Client: The target is a helix-turn-helix family protein from Lysobacter: MPNLATILKDEIARISRKECRRLVDPLKKQVAAQRQDIASLKRERDSLKREVAALNKALNKPGNKAVAAKPQAESEGRHRFSAAGLRTLRKKLGVSAEEFGKLIGASGQSVYNWEQEKARPRQALLQQIAALRGIGKRQAQKLLEAG

The starting antibody Fv is: VH: EVQLQQSGAELVKPGASVKLSCTASGFPITFSFIHWVKQRPEQGLEWIGRIVPQLGEIKYDPKFQGKATITADTSSNTAYLQLSSLTSEDTAVYYCARENDDYYWGQGTTLTVSS VL: DIVLTQSQKFMSTSVGDRVSVTCKASQNISSGLAWYQQKPGQSPKALIYSASNRYSGVPDRFTGSGSGTDFTLTISNVQSEDLAEYFCQQDYSSLYTFGGGTKLEIK

Computed backbone of the complex, before any changes:
């Protein structure tokens, strides 16, 4: 039956194409998303370049008092708050809620409330929480001993 | 990538003051211990003091009390060492170092005090 | 103040050897001792913290040992790039101090 060998070859080819699409399609979607992100970052880079050029030009004008333009908050990127992330961080540092509060200038009750999702830390405290992600248990202990 | 960049060499006269800088890149100095260390030829390393910028906590070796002033500016990610009433004994290389779970040293700043 | 004494000011060794640099504290500092390497013309680099823990990226031929008052940095299988001065430093006190240093020469 020569048609049987042809039918098997066709079916193997169909199954193989289906499995390749299943593996490749998620990667294509991820690549497309990354290309969109790159384009957005390029536009933001170009906008920031124009802003720097404008600020430099303003600073070179004689007789102007410099407007105190510190381009600070636009690149801030919102620090995301996650109560689970905070609990993980405090466990990593090996400190109590009160000790964690001492490091960032907050009360232990505030730290507890954030972990229980009863409140959210303000943006300034989120920046300090983010900076603590760069330290470990040994450094946290040294900081507590210093203060 | 992680760097401490110190200000350039200084040549100053006795009696003057100087302010040395140490700018961090690749990490915030907020929760770091930023140390200052003096090194003269044949005299090894002398710890001057350190600052924890977030805590505003500063410690000095007693030998440098009144000679050295350590400050930091978290917005520019920079620590400073000011030396006053300079004498020939202040001629040295001055290092900043960042203590965290890692420990990194700056490249050093040569200070020469000469009439 | 806590004085750290490195009694060997100079040492010579050969590539492939094992060498030990010692540091003695004037009082019990538990394990609050670190070791630094300074190659000629370079800034110091941290090797060891808490007497025996290597910093990230430090080769495992560098081994710290000791507690209390007597501490040792051992360099096994010495390499030519280990030509440097080695300093101990204590962080047991909030007022840090350094040892006088040990210059290691490679023949």
């Amino acid at each position: 039956m020569p048609n049987l060998a042809t039918i098997l070859k066709d079916e193997i080819a169909r199954i193989s194409r289906k499995e390749c699409r299943r593996l490749v399609d998620p990667l294509k979607k991820q690549v497309a998303a990354q290309r969109q992100d790159i384009a957005s970052l390029k536009r933001e880079r170009d906008s920031l370049k124009r802003e720097v050029a404008a600020l430099n030009k303003a600073l070179n004008k004689p007789g102007n008092k410099a407007v105190a333009a510190k381009p600070q908050a636009e690149s801030e990127g919102r620090h995301r708050f996650s109560a689970a992330g905070l609990r993980t961080l405090r466990k990593k540092l090996g400190v109590s809620a009160e000790e964690f509060g001492k490091l960032i200038g907050a009360s232990g009750q505030s730290v507890y409330n954030w972990e229980q999702e009863k409140a959210r830390p303000r943006q300034a405290l989120l920046q300090q929480i983010a900076a603590l992600r760069g330290i470990g248990k040994r450094q946290a202990q040294k900081l507590l001993e210093a203060g | 990538e992680v760097q401490l960049q110190q200000s350039g060499a200084e040549l100053v006269k006795p009696g003057a003051s100087v302010k040395l800088s140490c700018t961090a890149s690749g990490f915030p100095i907020t929760f770091s211990f930023i140390h200052w260390v003096k090194q003269r030829p044949e005299q090894g390393l002398e710890w001057i003091g350190r600052i924890v910028p977030q805590l505003g906590e500063i410690k000095y070796d007693p030998k440098f009390q009144g000679k050295a002033t350590i400050t930091a500016d978290t917005s520019s990610n920079t620590a400073y060492l000011q030396l006053s009433s300079l004498t020939s004994e202040d001629t040295a290389v001055y290092y900043c170092a960042r203590e965290n779970d890692d420990y990194y040293w700056g490249q050093g700043t040569t200070l020469t005090v000469s009439s | 103040d806590i004085v750290l004494t490195q009694s060997q000011k100079f040492m010579s060794t050969s590539v492939g050897d094992r060498v030990s640099v010692t540091c003695k504290a004037s009082q019990n500092i538990s394990s609050g001792l670190a070791w630094y390497q300074q190659k000629p013309g370079q800034s110091p680099k941290a090797l060891i913290y808490s007497a025996s823990n290597r910093y990230s990226g430090v080769p495992d031929r560098f081994t710290g040992s000791g507690s209390g008052t007597d501490f040792t940095l051992t360099i096994s299988n010495v390499q030519s790039e280990d030509l440097a001065e080695y300093f101990c430093q204590q962080d047991y006190s909030s007022l840090y101090t350094f040892g006088g240093g040990t210059k290691l020469e490679i023949k």

Consultant: Every structure and binding effect here is predicted by computation, not measured.

Client: I'm considering H:F33D, with H: and L: marking the antibody's sequentially numbered heavy and light chains. Is it worth it?

Consultant: Probably not; binding is predicted to fall. This CDR-H1 mutation trades an aromatic ring for a small acid. Neither version docks reliably, so contacts cannot explain the drop.

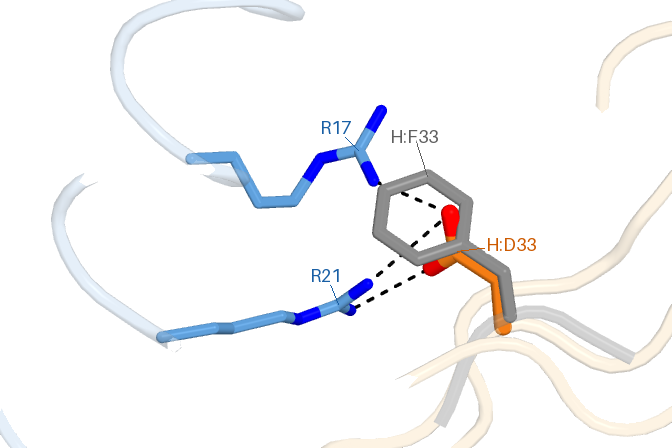
H:F33D, with the old side chain gray, the new one orange, and target R17 and R21 blue. Throughout, dashed lines are the polar contacts of just the one model drawn; the text counts only contacts that most of the models share.

Client: My colleague thinks L:S50A binds more poorly than the parent sequence. Is that true?

Consultant: Yes, the prediction agrees. CDR-L2 loses a hydroxyl, but again there is no dependable pose to interpret. The starting design remains the parent sequence.

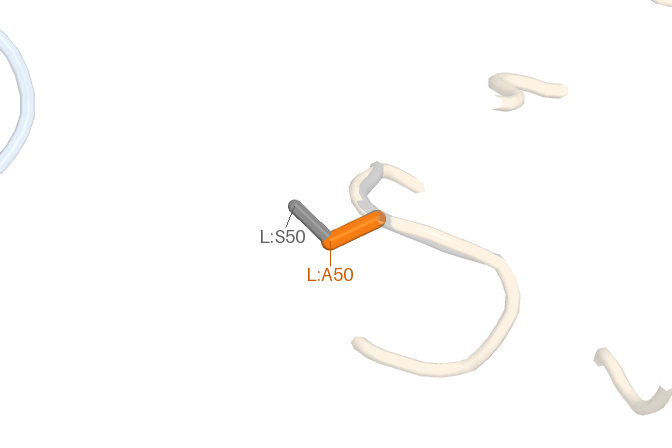
L:S50A, with no target residue close enough to draw.

Client: Is binding lost with H:L55F?

Consultant: No, a large gain is predicted, and the complex now takes a definite pose. The new CDR-H2 phenylalanine rests against target L103, L143 and G147, and its broad ring plausibly covers those leucines better than leucine can. H:L55F joins the parent sequence.

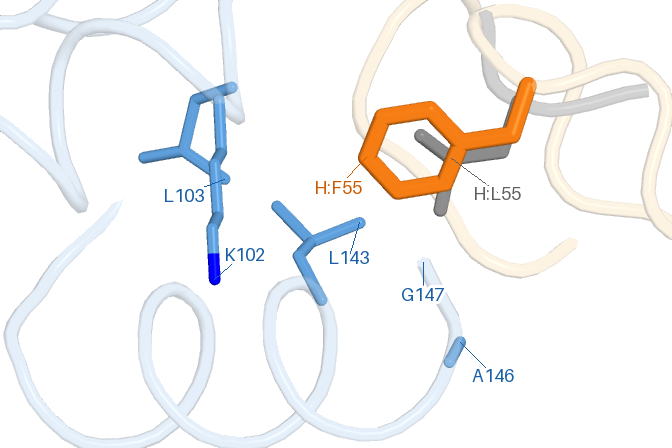
H:L55F with target K102, L103, L143, A146 and G147.

Client: Is H:F33Y likely to strengthen binding?

Consultant: No, it is predicted to weaken it greatly. H:F33 lies against target Q139, K142, L143 and A146. Tyrosine keeps K142 and L143 and hydrogen-bonds to the K142 backbone, but loses the other two. New contacts elsewhere, including hydrogen bonds to target R138 and K142, don't compensate. Accommodating the hydroxyl may pull the ring from its seat.

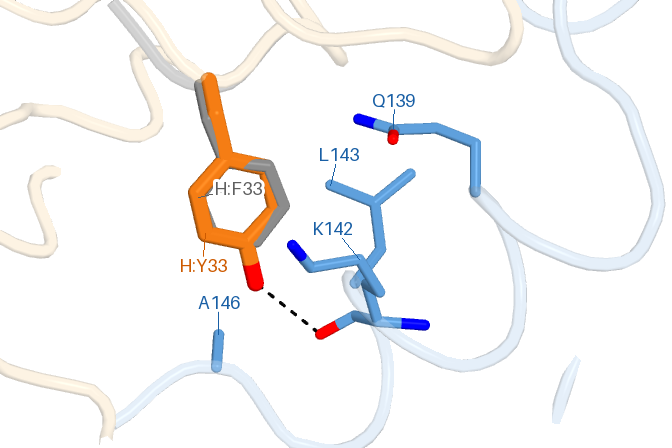
H:F33Y with target Q139, K142, L143 and A146.

Client: Does the H:S32W candidate still hold the target as well as before?

Consultant: No, its modelled grip is far weaker. This CDR-H1 serine only grazes target Q139, and with tryptophan no reliable pose emerges. There may be no room for so much bulk.

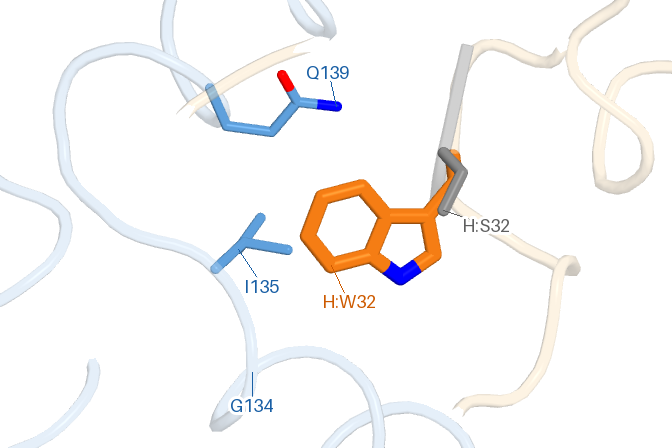
H:S32W with target G134, I135 and Q139.

Client: Which binds more tightly, H:F55I or the parent sequence?

Consultant: The parent sequence, by a wide predicted margin. Isoleucine is hydrophobic too, but docking becomes uncertain. Its branched shape may be a poor substitute for a flat ring against target L103 and L143.

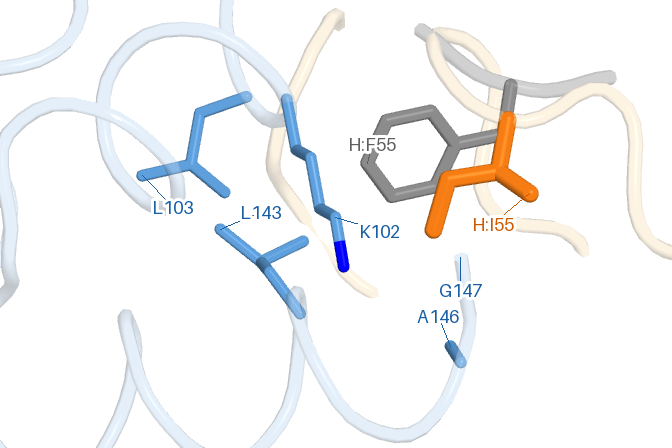
H:F55I with target L103, L143 and G147.

Client: What about H:E57M? Worth making?

Consultant: Probably not; binding is predicted to fall sharply. The CDR-H2 glutamate just brushes target A146, yet methionine leaves no trustworthy pose. So faint a contact doesn't explain the loss.

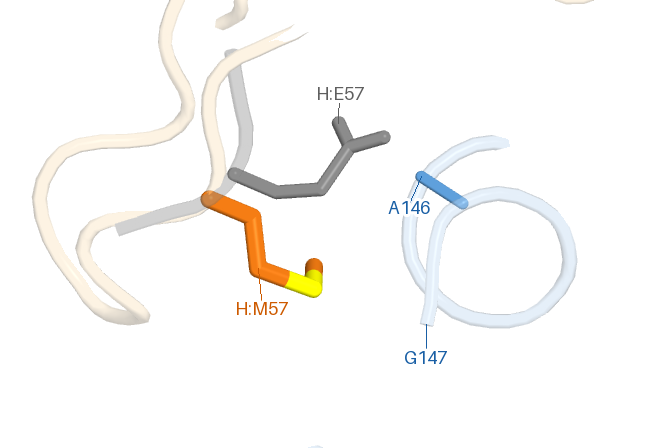
H:E57M with target A146 and G147.

Client: Is my colleague correct to expect poorer binding from H:D101V?

Consultant: Yes, much poorer in the prediction. This CDR-H3 aspartate hydrogen-bonds to the backbone of target G136 and Q139, where a loop enters a helix, while its own backbone bonds to R138. Valine merely skims G134, G136 and Q139, and the backbone bond from H:F31 to Q139 also goes. A helix's first turn exposes amide groups, which probably suit a carboxylate and get nothing from valine.

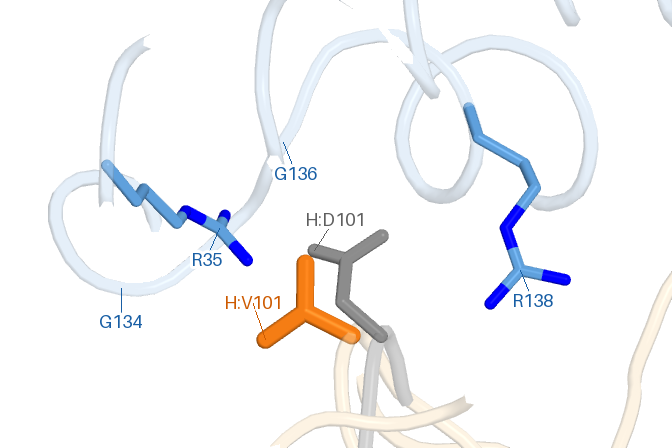
H:D101V with target G134, G136 and R138.

Client: Does H:F31T cost any binding?

Consultant: Yes, computed binding declines steeply. In CDR-H1, H:F31 nestles among target L103, Q128, A131, L132 and L143. Threonine is probably too small and polar to fill this largely hydrophobic patch, and the candidate has no settled pose.

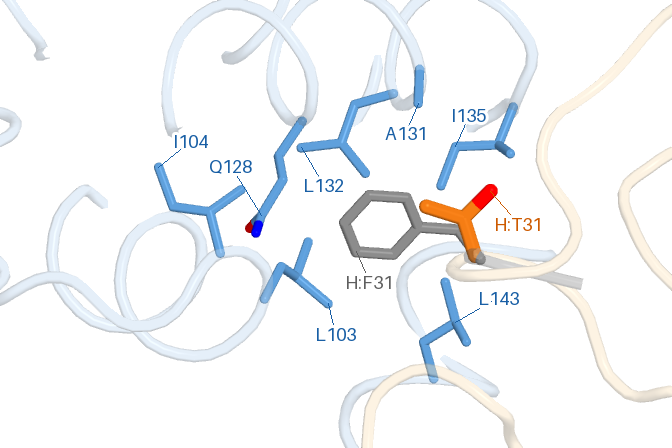
H:F31T with target L103, Q128, A131, L132 and L143.

Client: Is H:E99Q likely to improve binding?

Consultant: No, expect much weaker binding. H:E99 in CDR-H3 forms a salt bridge with target K142, and its backbone hydrogen-bonds to Q139. Glutamine is similar in size but neutral, and reliable docking disappears, suggesting that the charge matters.

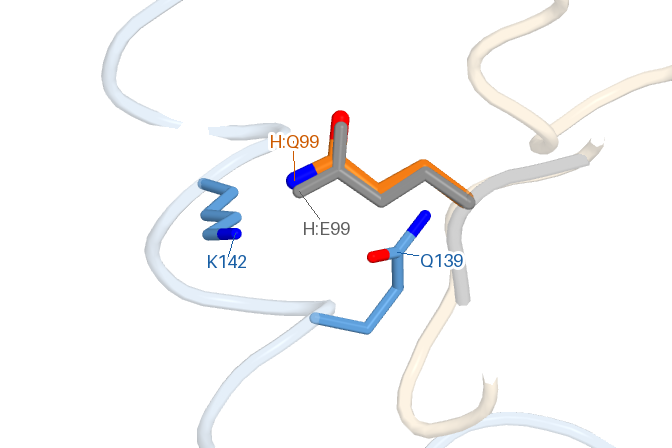
H:E99Q with target Q139 and K142.

Client: Does H:E99A hold on as well as the parent sequence?

Consultant: No, it is predicted to hold far less well, with no clear pose. Alanine cannot pair with target K142 either, and a smaller side chain apparently offers no remedy.

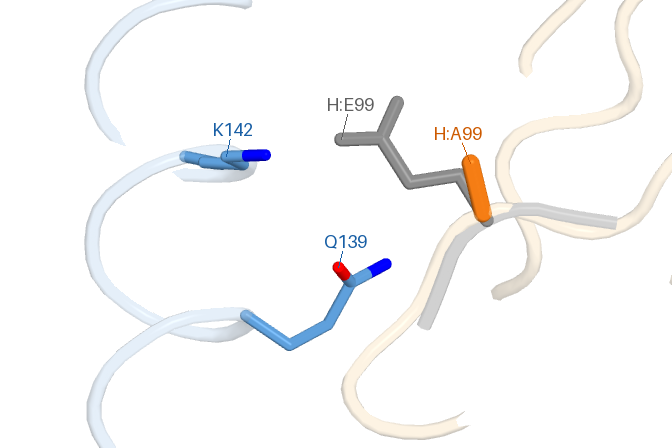
H:E99A with target Q139 and K142.

Client: Compare H:F55D with the parent sequence: which is tighter?

Consultant: The parent sequence is modelled as far tighter. Aspartate gives no convincing pose, perhaps because it removes the ring's packing and brings a short, charged side chain toward target L103 and L143.

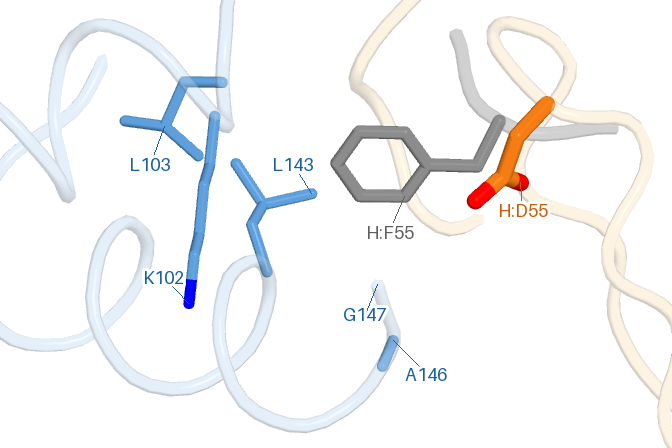
H:F55D with target L103, L143 and G147.

Client: I'm thinking about L:Y55D, on the light chain. Worth it?

Consultant: Probably, yes. A gain in binding is predicted. The CDR-L2 tyrosine hardly reaches target R138, and aspartate makes no lasting contact, so the benefit looks indirect. L:D91 gains a salt bridge to R138, and L:Y96 a hydrogen bond to K142. The H:D101 backbone switches its bond from R138 to Q139, while H:D101 loses its bond to G136 and L:Y49 its packing against R138. Extra negative charge may suit this basic stretch of the target. The parent sequence now carries H:L55F/L:Y55D.

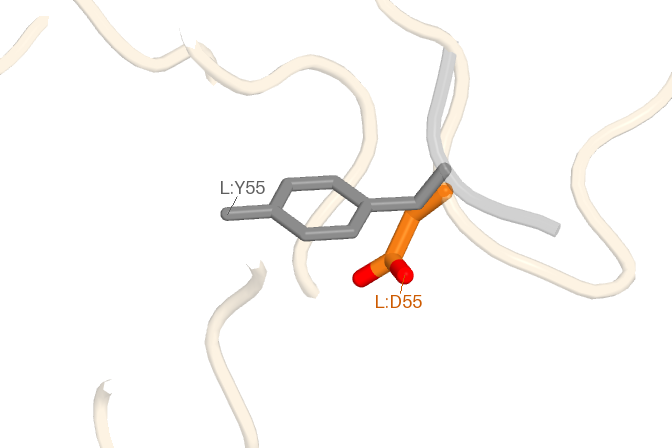
L:Y55D, with no target residue near enough to show.

Client: My colleague expects H:E99L to bind more poorly. Do you agree?

Consultant: Yes, a large loss is predicted, and the pose becomes uncertain. Leucine cannot make the salt bridge to target K142. Like glutamine and alanine, it points to a need for negative charge here.

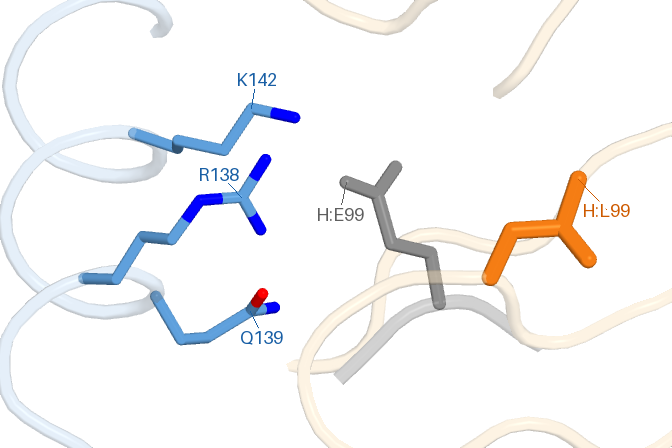
H:E99L with target R138, Q139 and K142.

Client: Is binding lost with the reversion H:F55L?

Consultant: Yes, predicted binding declines. Where phenylalanine presses against target L103, L143 and G147, leucine only grazes the last two. H:Q54 loses its hydrogen bond to the L103 backbone, H:F33 its contact with A146, and H:D101 its backbone bond to Q139. In exchange, H:T30 meets A131, while H:N100 meets I135 and bonds to the G136 backbone, apparently too little to compensate.

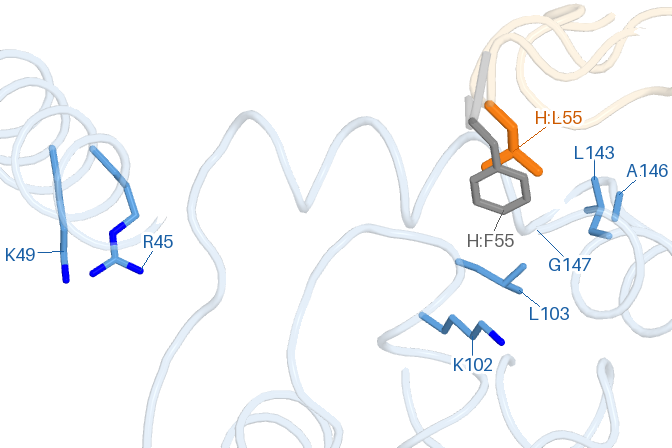
H:F55L with target L103, L143 and G147.

Client: Is H:F55K likely to strengthen binding?

Consultant: Yes, a gain is predicted, and the mutation is kept. Lysine gives up the ring's packing and only brushes target L143, A146 and G147. H:F31 and H:Q54 lose their contacts with L103, and H:F33 with A146. Meanwhile H:N100 settles against I135 and bonds to the G136 backbone, and H:D101 packs against G136. Leucine produces several of the same shifts yet fares worse, so the contacts don't fully explain lysine's advantage.

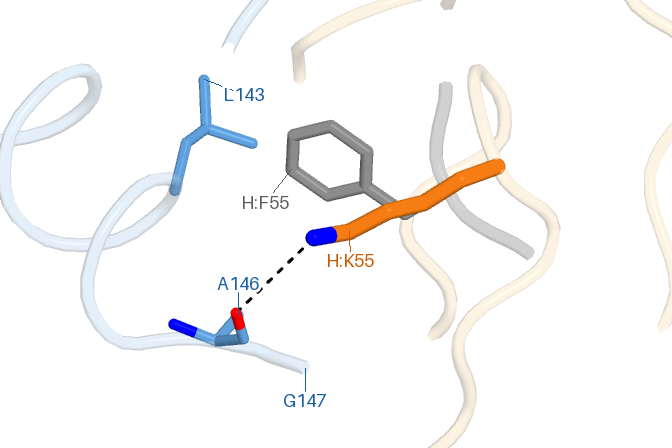
H:F55K with target L143, A146 and G147.

Client: Which design is best overall?

Consultant: It carries H:L55K/L:Y55D relative to the start and is predicted to bind far better, with a confidently modelled interface: VH: EVQLQQSGAELVKPGASVKLSCTASGFPITFSFIHWVKQRPEQGLEWIGRIVPQKGEIKYDPKFQGKATITADTSSNTAYLQLSSLTSEDTAVYYCARENDDYYWGQGTTLTVSS VL: DIVLTQSQKFMSTSVGDRVSVTCKASQNISSGLAWYQQKPGQSPKALIYSASNRDSGVPDRFTGSGSGTDFTLTISNVQSEDLAEYFCQQDYSSLYTFGGGTKLEIK

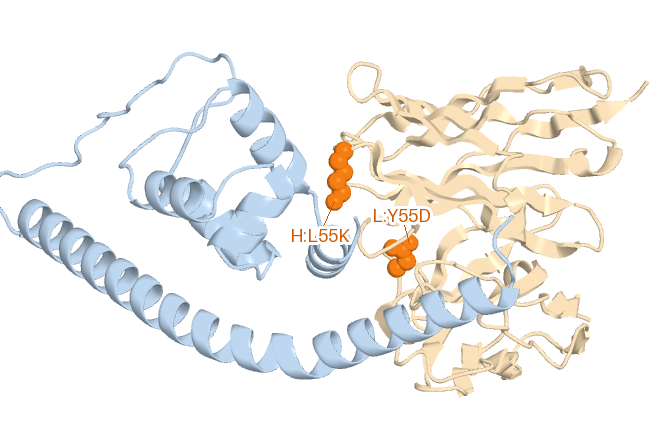
The whole final complex, with the target pale blue, the binder pale orange, and the H:L55K/L:Y55D side chains as orange spheres.

Client: What does this target want from a binder?

Consultant: The predictions favor hydrophobic packing beside a cluster of acids. In the final model, H:F31 sits among target Q128, A131, L132, I135 and L143, and H:F33 against Q139, K142 and L143. Around them, H:P28 and H:T30 cover A131, H:V52 meets L143, and H:Q54 hydrogen-bonds to Q128.

The acids serve the target's basic helix. H:E99 pairs with K142, L:D91 pairs with R138 and K142, and H:D101 bonds to the backbone of K137 through Q139. Hydrogen bonds from H:N100 to the G134 and G136 backbone, L:S50 to R138, and L:Y96 to K142 complete the network.

At the margins, the predictions favor aspartate at L:55 and lysine at H:55, where phenylalanine comes next and leucine, isoleucine and aspartate do worse. They argue against removing the acids at H:57, H:99 or H:101, putting a bulky residue at H:32, dropping the hydroxyl at L:50, or making H:F31 or H:F33 more polar, even by a single hydroxyl.